Antibody variants against a bacterial steroid Delta-isomerase

The target was a bacterial steroid Delta-isomerase: MPDPVRMEAAVHEYVAAFADGSPERVAALFAEDATVEDPVGTPPHVGREAILVFYAESMKTGAKLTLEGPVRLTADHAVFPFSVHLHWEGSDKRVDVIDTFRFNENNQIIEMRAYFGPLNMHGFA

The starting antibody Fv, with its heavy chain (HC) and light chain (LC) each numbered sequentially, was: VH: QVQLVQSGAEVKKPGASVKVSCKAFGYNFIYSNIHWVRQAPGQGLEWVGWINPVAGKTRYAQKFQGRVTMTRDTSISTAYMELSRLRSDDTAVYYCARSPFFPMRIFPSWGQGTMVTVSS VL: DIQMTQSPSSVSASVGDRVTIACQASQYIDDDLNWYQQRPGKAPQLLIYKASYLQSGVPSRFSGSGSGTDFTLTINSLQPEDFATYYCQQYYDKTLTFGGGTKLEIK

This is the structural model for those sequences.
């Protein structure tokens, strides 16, 4: 069973890694064979190397995360609302997202899913 | 599994227009851009432009500005490219390709291609 | 627009050979460069993204390197299925451009 204190700490580390612009800190949270589906409904990024590249490119937008409420915890999931503030194609954007992290027995993220759709994307029109 | 299925080959006269379709399967259509890339016989790849299916925003390569129109119908997960005032040097295979909105512009999924032949 | 120059335009090689293909950008593009393989009569397939990362399912004999303006694709120990045309593509600029291609032929 993953540790709920460590699961919640992983969420805060994820946010802090974006504030620091460190894709390595984000990638370190994941298991080697983990997946990132961002957003849900698109092909996932599979494995820590692909995940690192994805977050490295995301951070080139200047993306910063703001938690919008408390982290929800289950036996092996953390679920949290947040907003992303980024600069893309010449203007500032905001995306309102809920992430789910599923953890393995070593307190690593094995599956990340980001929930948002077109009505959650602001400034992209 | 992502699949992009394009409309069939077209033969056109100079001065006409062509509209090529690209139907998407295996992912949520509104969460990726669709790019169009063409390839004249024996030649390399040439980017035509892209469409964002959410708002319908487009960007076209300078060469095609004023002659190309890209549209989509989200209800049937289909993107379209229309090229007008066709010339013989528009003869090419036209591909659609899926790209993430961000952070990278890569083409991990391609349609099978649509041959457009422009001859007098 | 950013011009992408590939060299050589063609190369003849034998199974088992090591082949290196070059791609040069007309201006700085960081590592925002992808490589595609196109077999005759088929759509291109993504091989390498962000200059050096292998797409899922691509054999490890393929590798990419470079940043700034000069990039290479290397194929170690050529296999029969590797005889194809290879294209680089930049995504640094809003207008995407491809290299002219390098045709790899069996000797």

All structures and binding outcomes here were computed, and none came from an assay.

With HC F102V and LC Y91H, the first trial, predicted binding came out weaker than for the starting design. Both mutations replaced a large aromatic side chain with a smaller one. Neither design could be placed reliably on the target, so contacts could not explain the loss, and the start remained the running best.

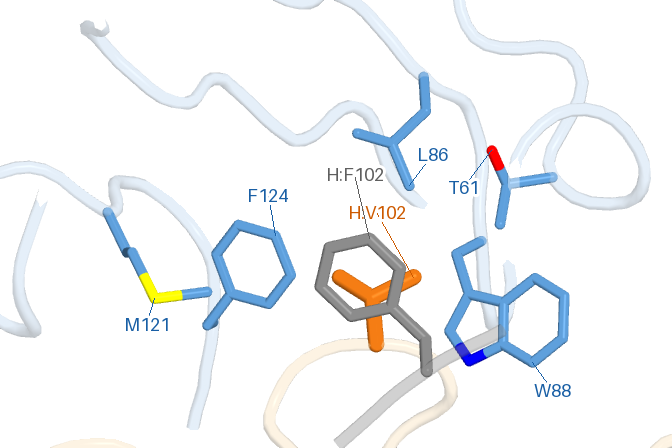
HC F102V, with the old side chain in gray, the new one in orange and target residues including Trp88, Met121 and Phe124 in blue. These views use one predicted model apiece and draw its polar contacts as dashes; the discussion ignores those that don't recur across predictions.

Next came LC Y91T, which also worsened predicted binding. It put a short, polar side chain in CDR-L3 where a ring had been. The ring may have been useful, but there was still no dependable complex to show how.

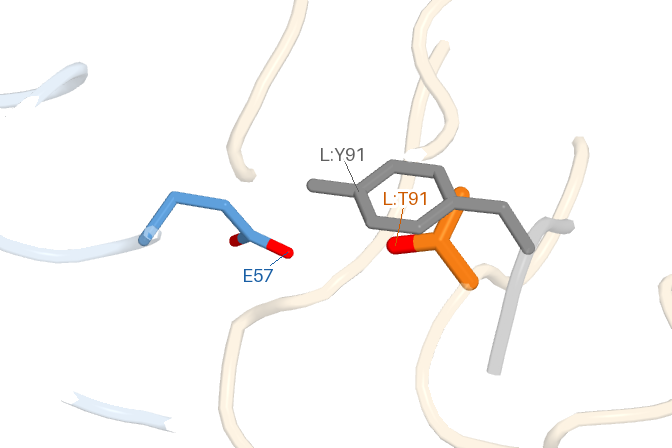
LC Y91T beside target Glu57.

Carrying HC V54I, A55F and F102L, the antibody was predicted to be a far stronger binder and became the running best. It now took a definite position on the target. In CDR-H2, HC Ile54 lay against target Pro118 and Met121, and HC Phe55 against Met121, Phe124 and Ala125. In CDR-H3, HC Leu102 met target Trp88. The larger CDR-H2 side chains plausibly covered this hydrophobic surface better, though no single mutation could take the credit.

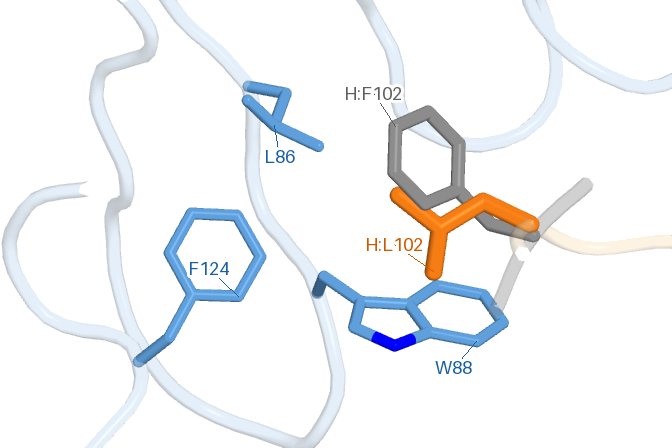
HC F102L with target Leu86, Trp88 and Phe124.

Bearing HC F55M, the antibody was expected to bind far less strongly. The ring had rested on target Met121, Phe124 and Ala125, and without it the whole binding arrangement became uncertain. Methionine is also hydrophobic, so the flat, rigid shape of phenylalanine probably mattered.

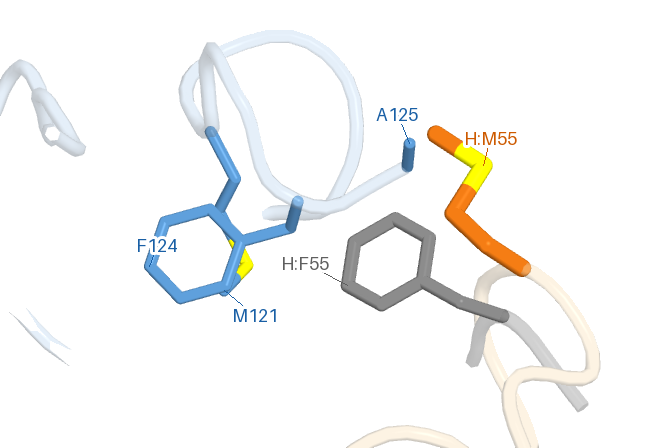
HC F55M with target Met121, Phe124 and Ala125.

The computed outcome of HC N28T was an improvement, and the mutation was carried forward. In CDR-H1, HC Asn28 had touched target Gly41, with a hydrogen bond joining their backbones. Threonine kept both interactions and added a side-chain hydrogen bond to the glycine's backbone. Glycine offers little besides backbone, which a hydroxyl on a short side chain seemed well placed to use.

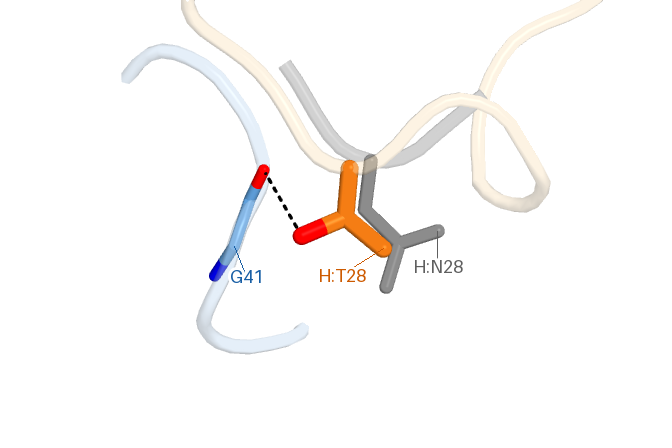
HC N28T beside target Gly41.

For the HC P103Y and LC D32W variant, predicted engagement faded sharply. HC Pro103 had sat against target Glu57, Thr61 and Trp88, while LC Asp32 had formed a salt bridge with target Lys60 despite lying near the like-charged Glu57. The variant had no reliable placement. Losing the salt bridge or crowding the interface with large rings could each have been responsible.

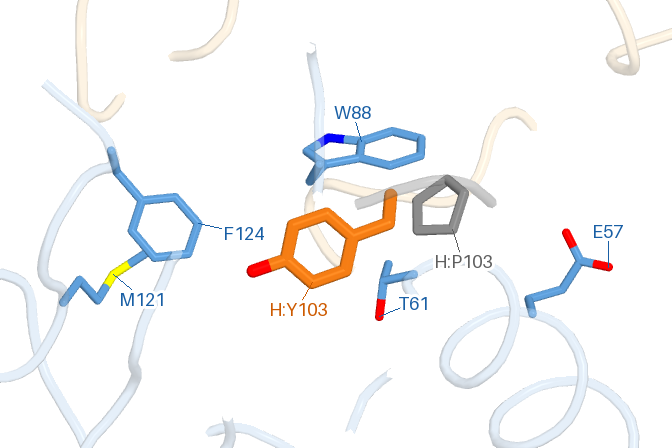
HC P103Y laid onto the earlier design's pose, with target residues including Glu57, Thr61 and Trp88.

With HC F55Y, R98E and P103A, modelled binding came out far weaker than for the running best. HC Phe55 had contacted target Phe124 and Ala125, HC Arg98 had leaned on target Pro43, and HC Pro103 had met target Glu57, Thr61 and Trp88. The mutations added a hydroxyl at a nonpolar patch, reversed a charge and removed a backbone constraint. No trustworthy complex emerged, and these effects could not be separated.

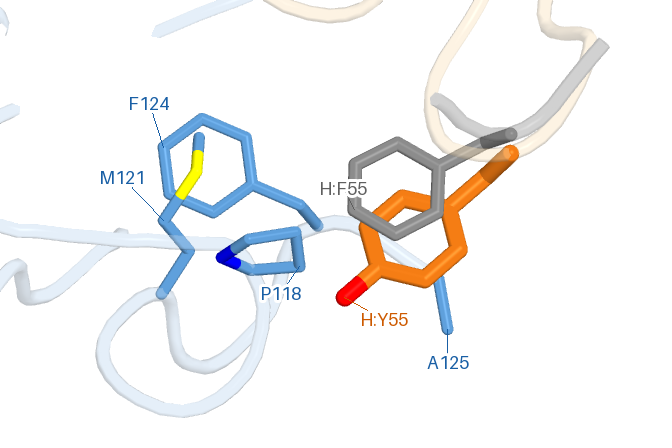
HC F55Y with target Pro118, Met121, Phe124 and Ala125.

The next trial paired HC T28Q with M104N, which greatly worsened predicted binding. HC Gln28 kept the backbone pairing with target Gly41 but lacked threonine's extra hydrogen bond. HC Met104 had lain against Phe54 and Glu57 on a target helix, whereas the shorter, polar asparagine made no lasting contact. HC Leu102 picked up contacts on that helix, but HC Phe101 lost target Met121 and LC Tyr91 stopped packing against Glu57. Either mutation could have been costly.

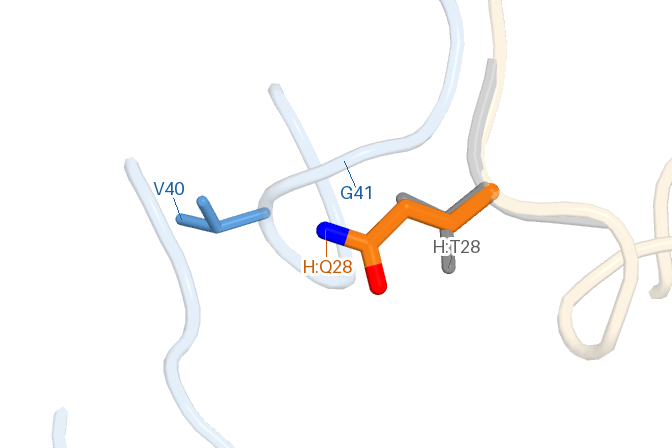
HC T28Q with target Val40 and Gly41.

Carrying HC F55S and L102F, the antibody was predicted to be a much weaker binder. HC Ser55 only grazed target Ala125, where the ring had covered both it and Phe124. HC Phe102 pressed on target Trp88 and Phe124, whereas leucine had only brushed Trp88 in the running best. Contacts shifted elsewhere too, and reaching Phe124 from CDR-H3 apparently did not make up for the losses.

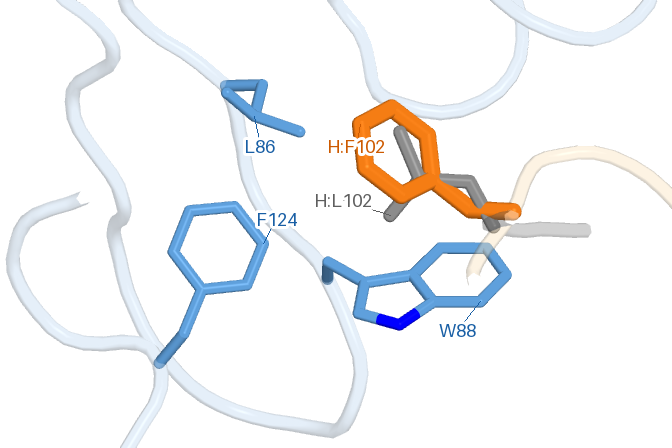
HC L102F with target Leu86, Trp88 and Phe124.

Bearing HC I30T, Y31V and F55V, the antibody bound far less strongly in the prediction. HC Thr30 still touched target Pro118. HC Val31 kept target Pro39 and Thr42 but gave up tyrosine's contacts with Gly117 and Pro118 and its hydrogen bond to the Phe116 backbone. HC Val55 reached target Ala125 but no longer Phe124. The smaller side chains probably left these loops less well covered.

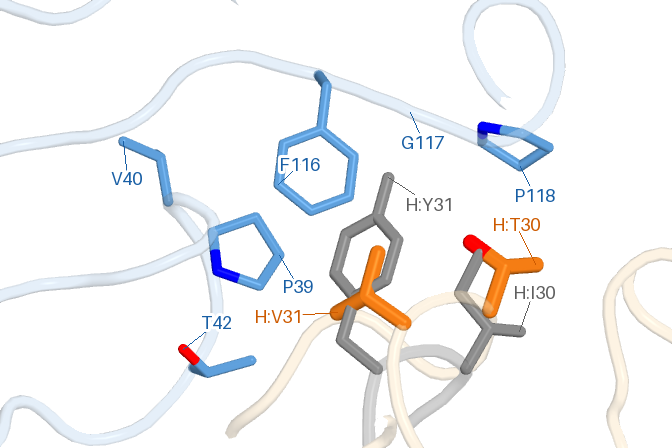
HC Y31V and I30T with target residues including Pro39, Thr42, Phe116 and Pro118.

The predicted outcome of HC Y31F with P103F was an improvement, making this the running best. HC Phe31 held on to target Pro39, Thr42 and Gly117, though it lost Pro118 and the hydrogen bond to Phe116. HC Phe103 kept proline's contacts with target Glu57 and Thr61, left Trp88, and gained Phe54 and Ser58. Meanwhile HC Trp50 and HC Asn52 closed on target Trp88, and HC Lys57 lost its salt bridge to target Glu89. Broader packing along the helix was a plausible cause, but neither mutation was tried alone.

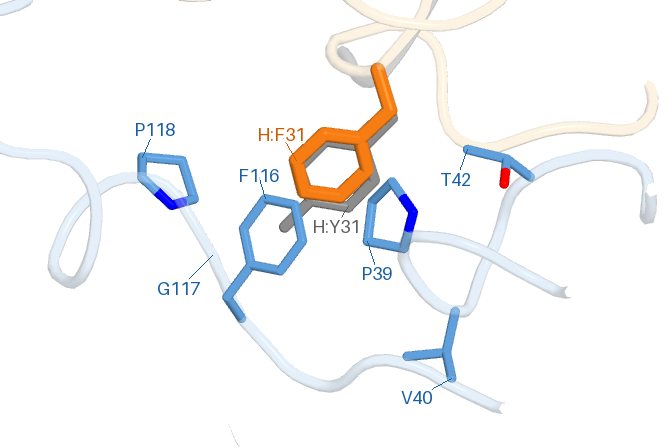
HC Y31F with target residues including Pro39, Thr42, Phe116 and Gly117.

The HC Y27K, F101W and F103Y variant's computed engagement faded. HC Tyr27 had rested on target Pro43, while lysine merely skimmed Gly41. HC Trp101 kept target Pro39 and Phe116 but traded Met121 for Phe54, and HC Tyr103 traded target Phe54 for Trp88. HC Thr28 also lost its backbone pairing with target Gly41, suggesting that CDR-H1 sat less well.

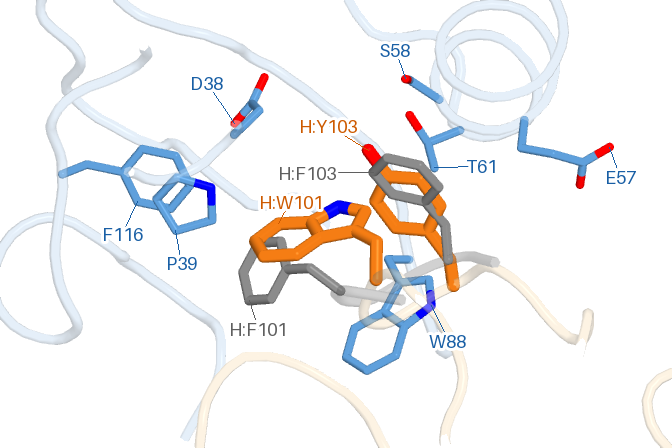
HC F103Y and F101W with target residues including Pro39, Glu57, Trp88 and Phe116.

With HC I54F, predicted binding came out weaker than for the running best. Isoleucine had touched both target Pro118 and Met121, but the ring reached only Pro118. A branched aliphatic side chain seemed to fit this spot better than a larger, flat one.

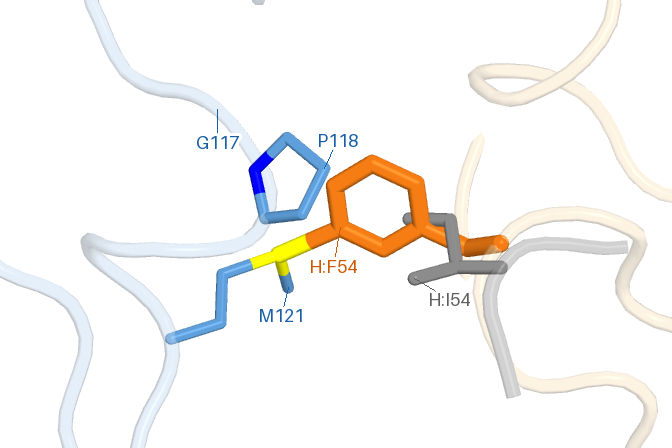
HC I54F with target Gly117, Pro118 and Met121.

Then came HC N52R with LC Y49W, which made modelled binding much worse. HC Arg52 stayed against target Trp88 and added a salt bridge to Glu89. In the framework, LC Trp49 kept tyrosine's contact with target Val53 and added Ala50. However, HC Trp50 lost target Trp88 and Glu89, and HC Lys57 left Trp88 for a salt bridge with Glu89. Disturbed packing around the target tryptophan may have outweighed the gains.

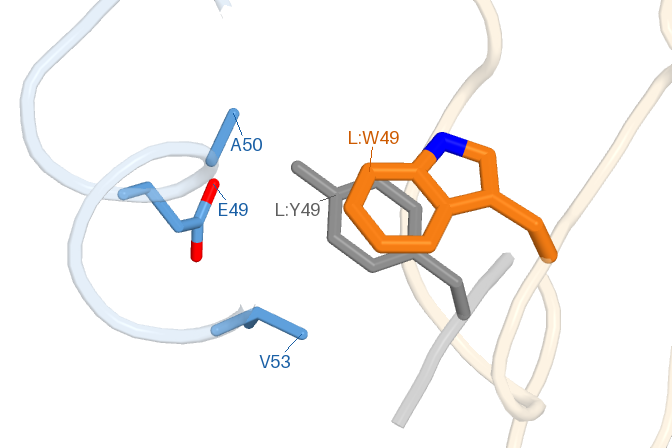
LC Y49W with target Glu49, Ala50 and Val53.

Carrying HC Y27W, the antibody was expected to be a weaker binder than the running best. Tryptophan lay on target Pro43 as tyrosine had, while HC Thr28 lost its packing against target Gly41 and HC Asn52 lost target Trp88. The larger ring found no new partner and may have nudged the loops out of place.

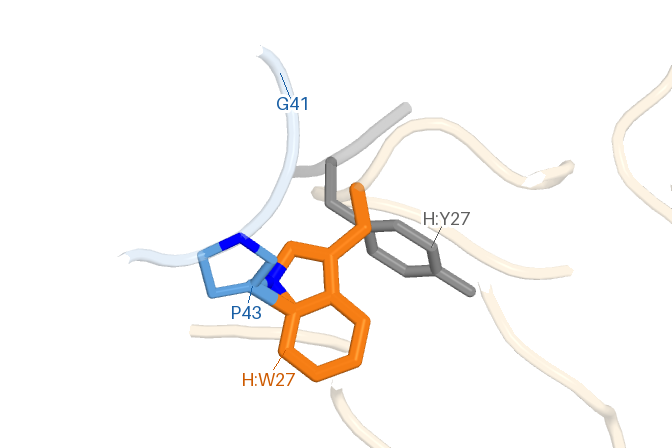
HC Y27W with target Gly41 and Pro43.

Bearing HC F31S and LC Y53W, the antibody was predicted to bind far less strongly. HC Phe31 had covered target Pro39, Thr42 and Gly117, and LC Tyr53 had lain against target Glu49 and Val53. The variant could not be positioned with confidence. Losing the ring at HC 31 was a plausible cause, consistent with the valine trial, but the bulkier LC residue could also have contributed.

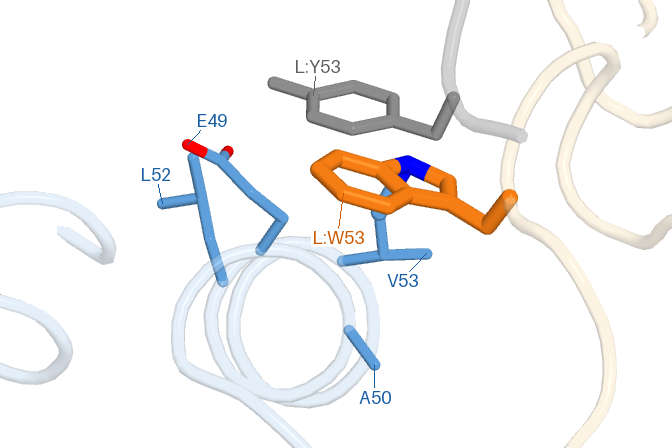
LC Y53W with target Glu49, Ala50, Leu52 and Val53.

The best design overall carried HC N28T, Y31F, V54I, A55F, F102L and P103F, with the LC unchanged. It had a confidently modelled interface and was predicted to bind far more strongly than the start.

Its sequence was: VH: QVQLVQSGAEVKKPGASVKVSCKAFGYTFIFSNIHWVRQAPGQGLEWVGWINPIFGKTRYAQKFQGRVTMTRDTSISTAYMELSRLRSDDTAVYYCARSPFLFMRIFPSWGQGTMVTVSS VL: DIQMTQSPSSVSASVGDRVTIACQASQYIDDDLNWYQQRPGKAPQLLIYKASYLQSGVPSRFSGSGSGTDFTLTINSLQPEDFATYYCQQYYDKTLTFGGGTKLEIK

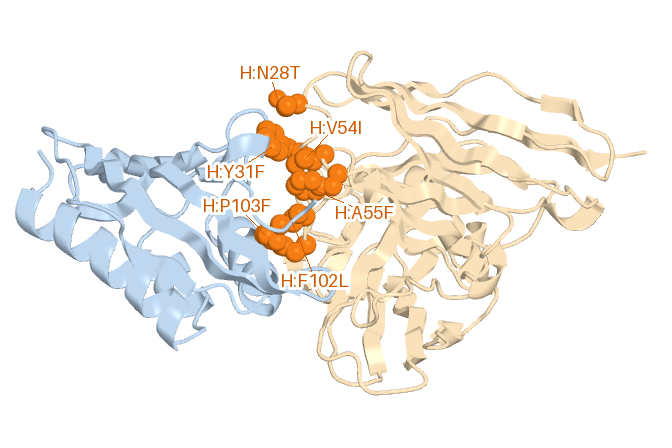
The final complex, with the target in pale blue, the binder in pale orange and side chains that differ from the start as orange spheres.

Against this target, the predictions favored closely fitted hydrophobic side chains on the HC. Single mutations supported HC Phe55 on target Phe124, HC Ile54 on Pro118 and Met121, HC Tyr27 on Pro43, and the small hydrogen-bonding HC Thr28 at Gly41. Combined mutations suggested, less firmly, a ring at HC 31 over the target's Pro39 loop, HC Leu102 at Trp88, and HC Phe103 and HC Met104 along the helix bearing Phe54 and Glu57. Salt bridges accompanied this packing, from HC Arg59, LC Asp32 and LC Lys50 to target Glu89, Lys60 and Glu57, respectively.

The predictions disfavored replacing HC Phe55, shrinking HC 31, and adding bulk where a side chain already fitted, as at HC 27 and HC 54. Every variant that introduced a tryptophan fared worse, although most carried other mutations, and new salt bridges did not rescue variants that lost packing elsewhere.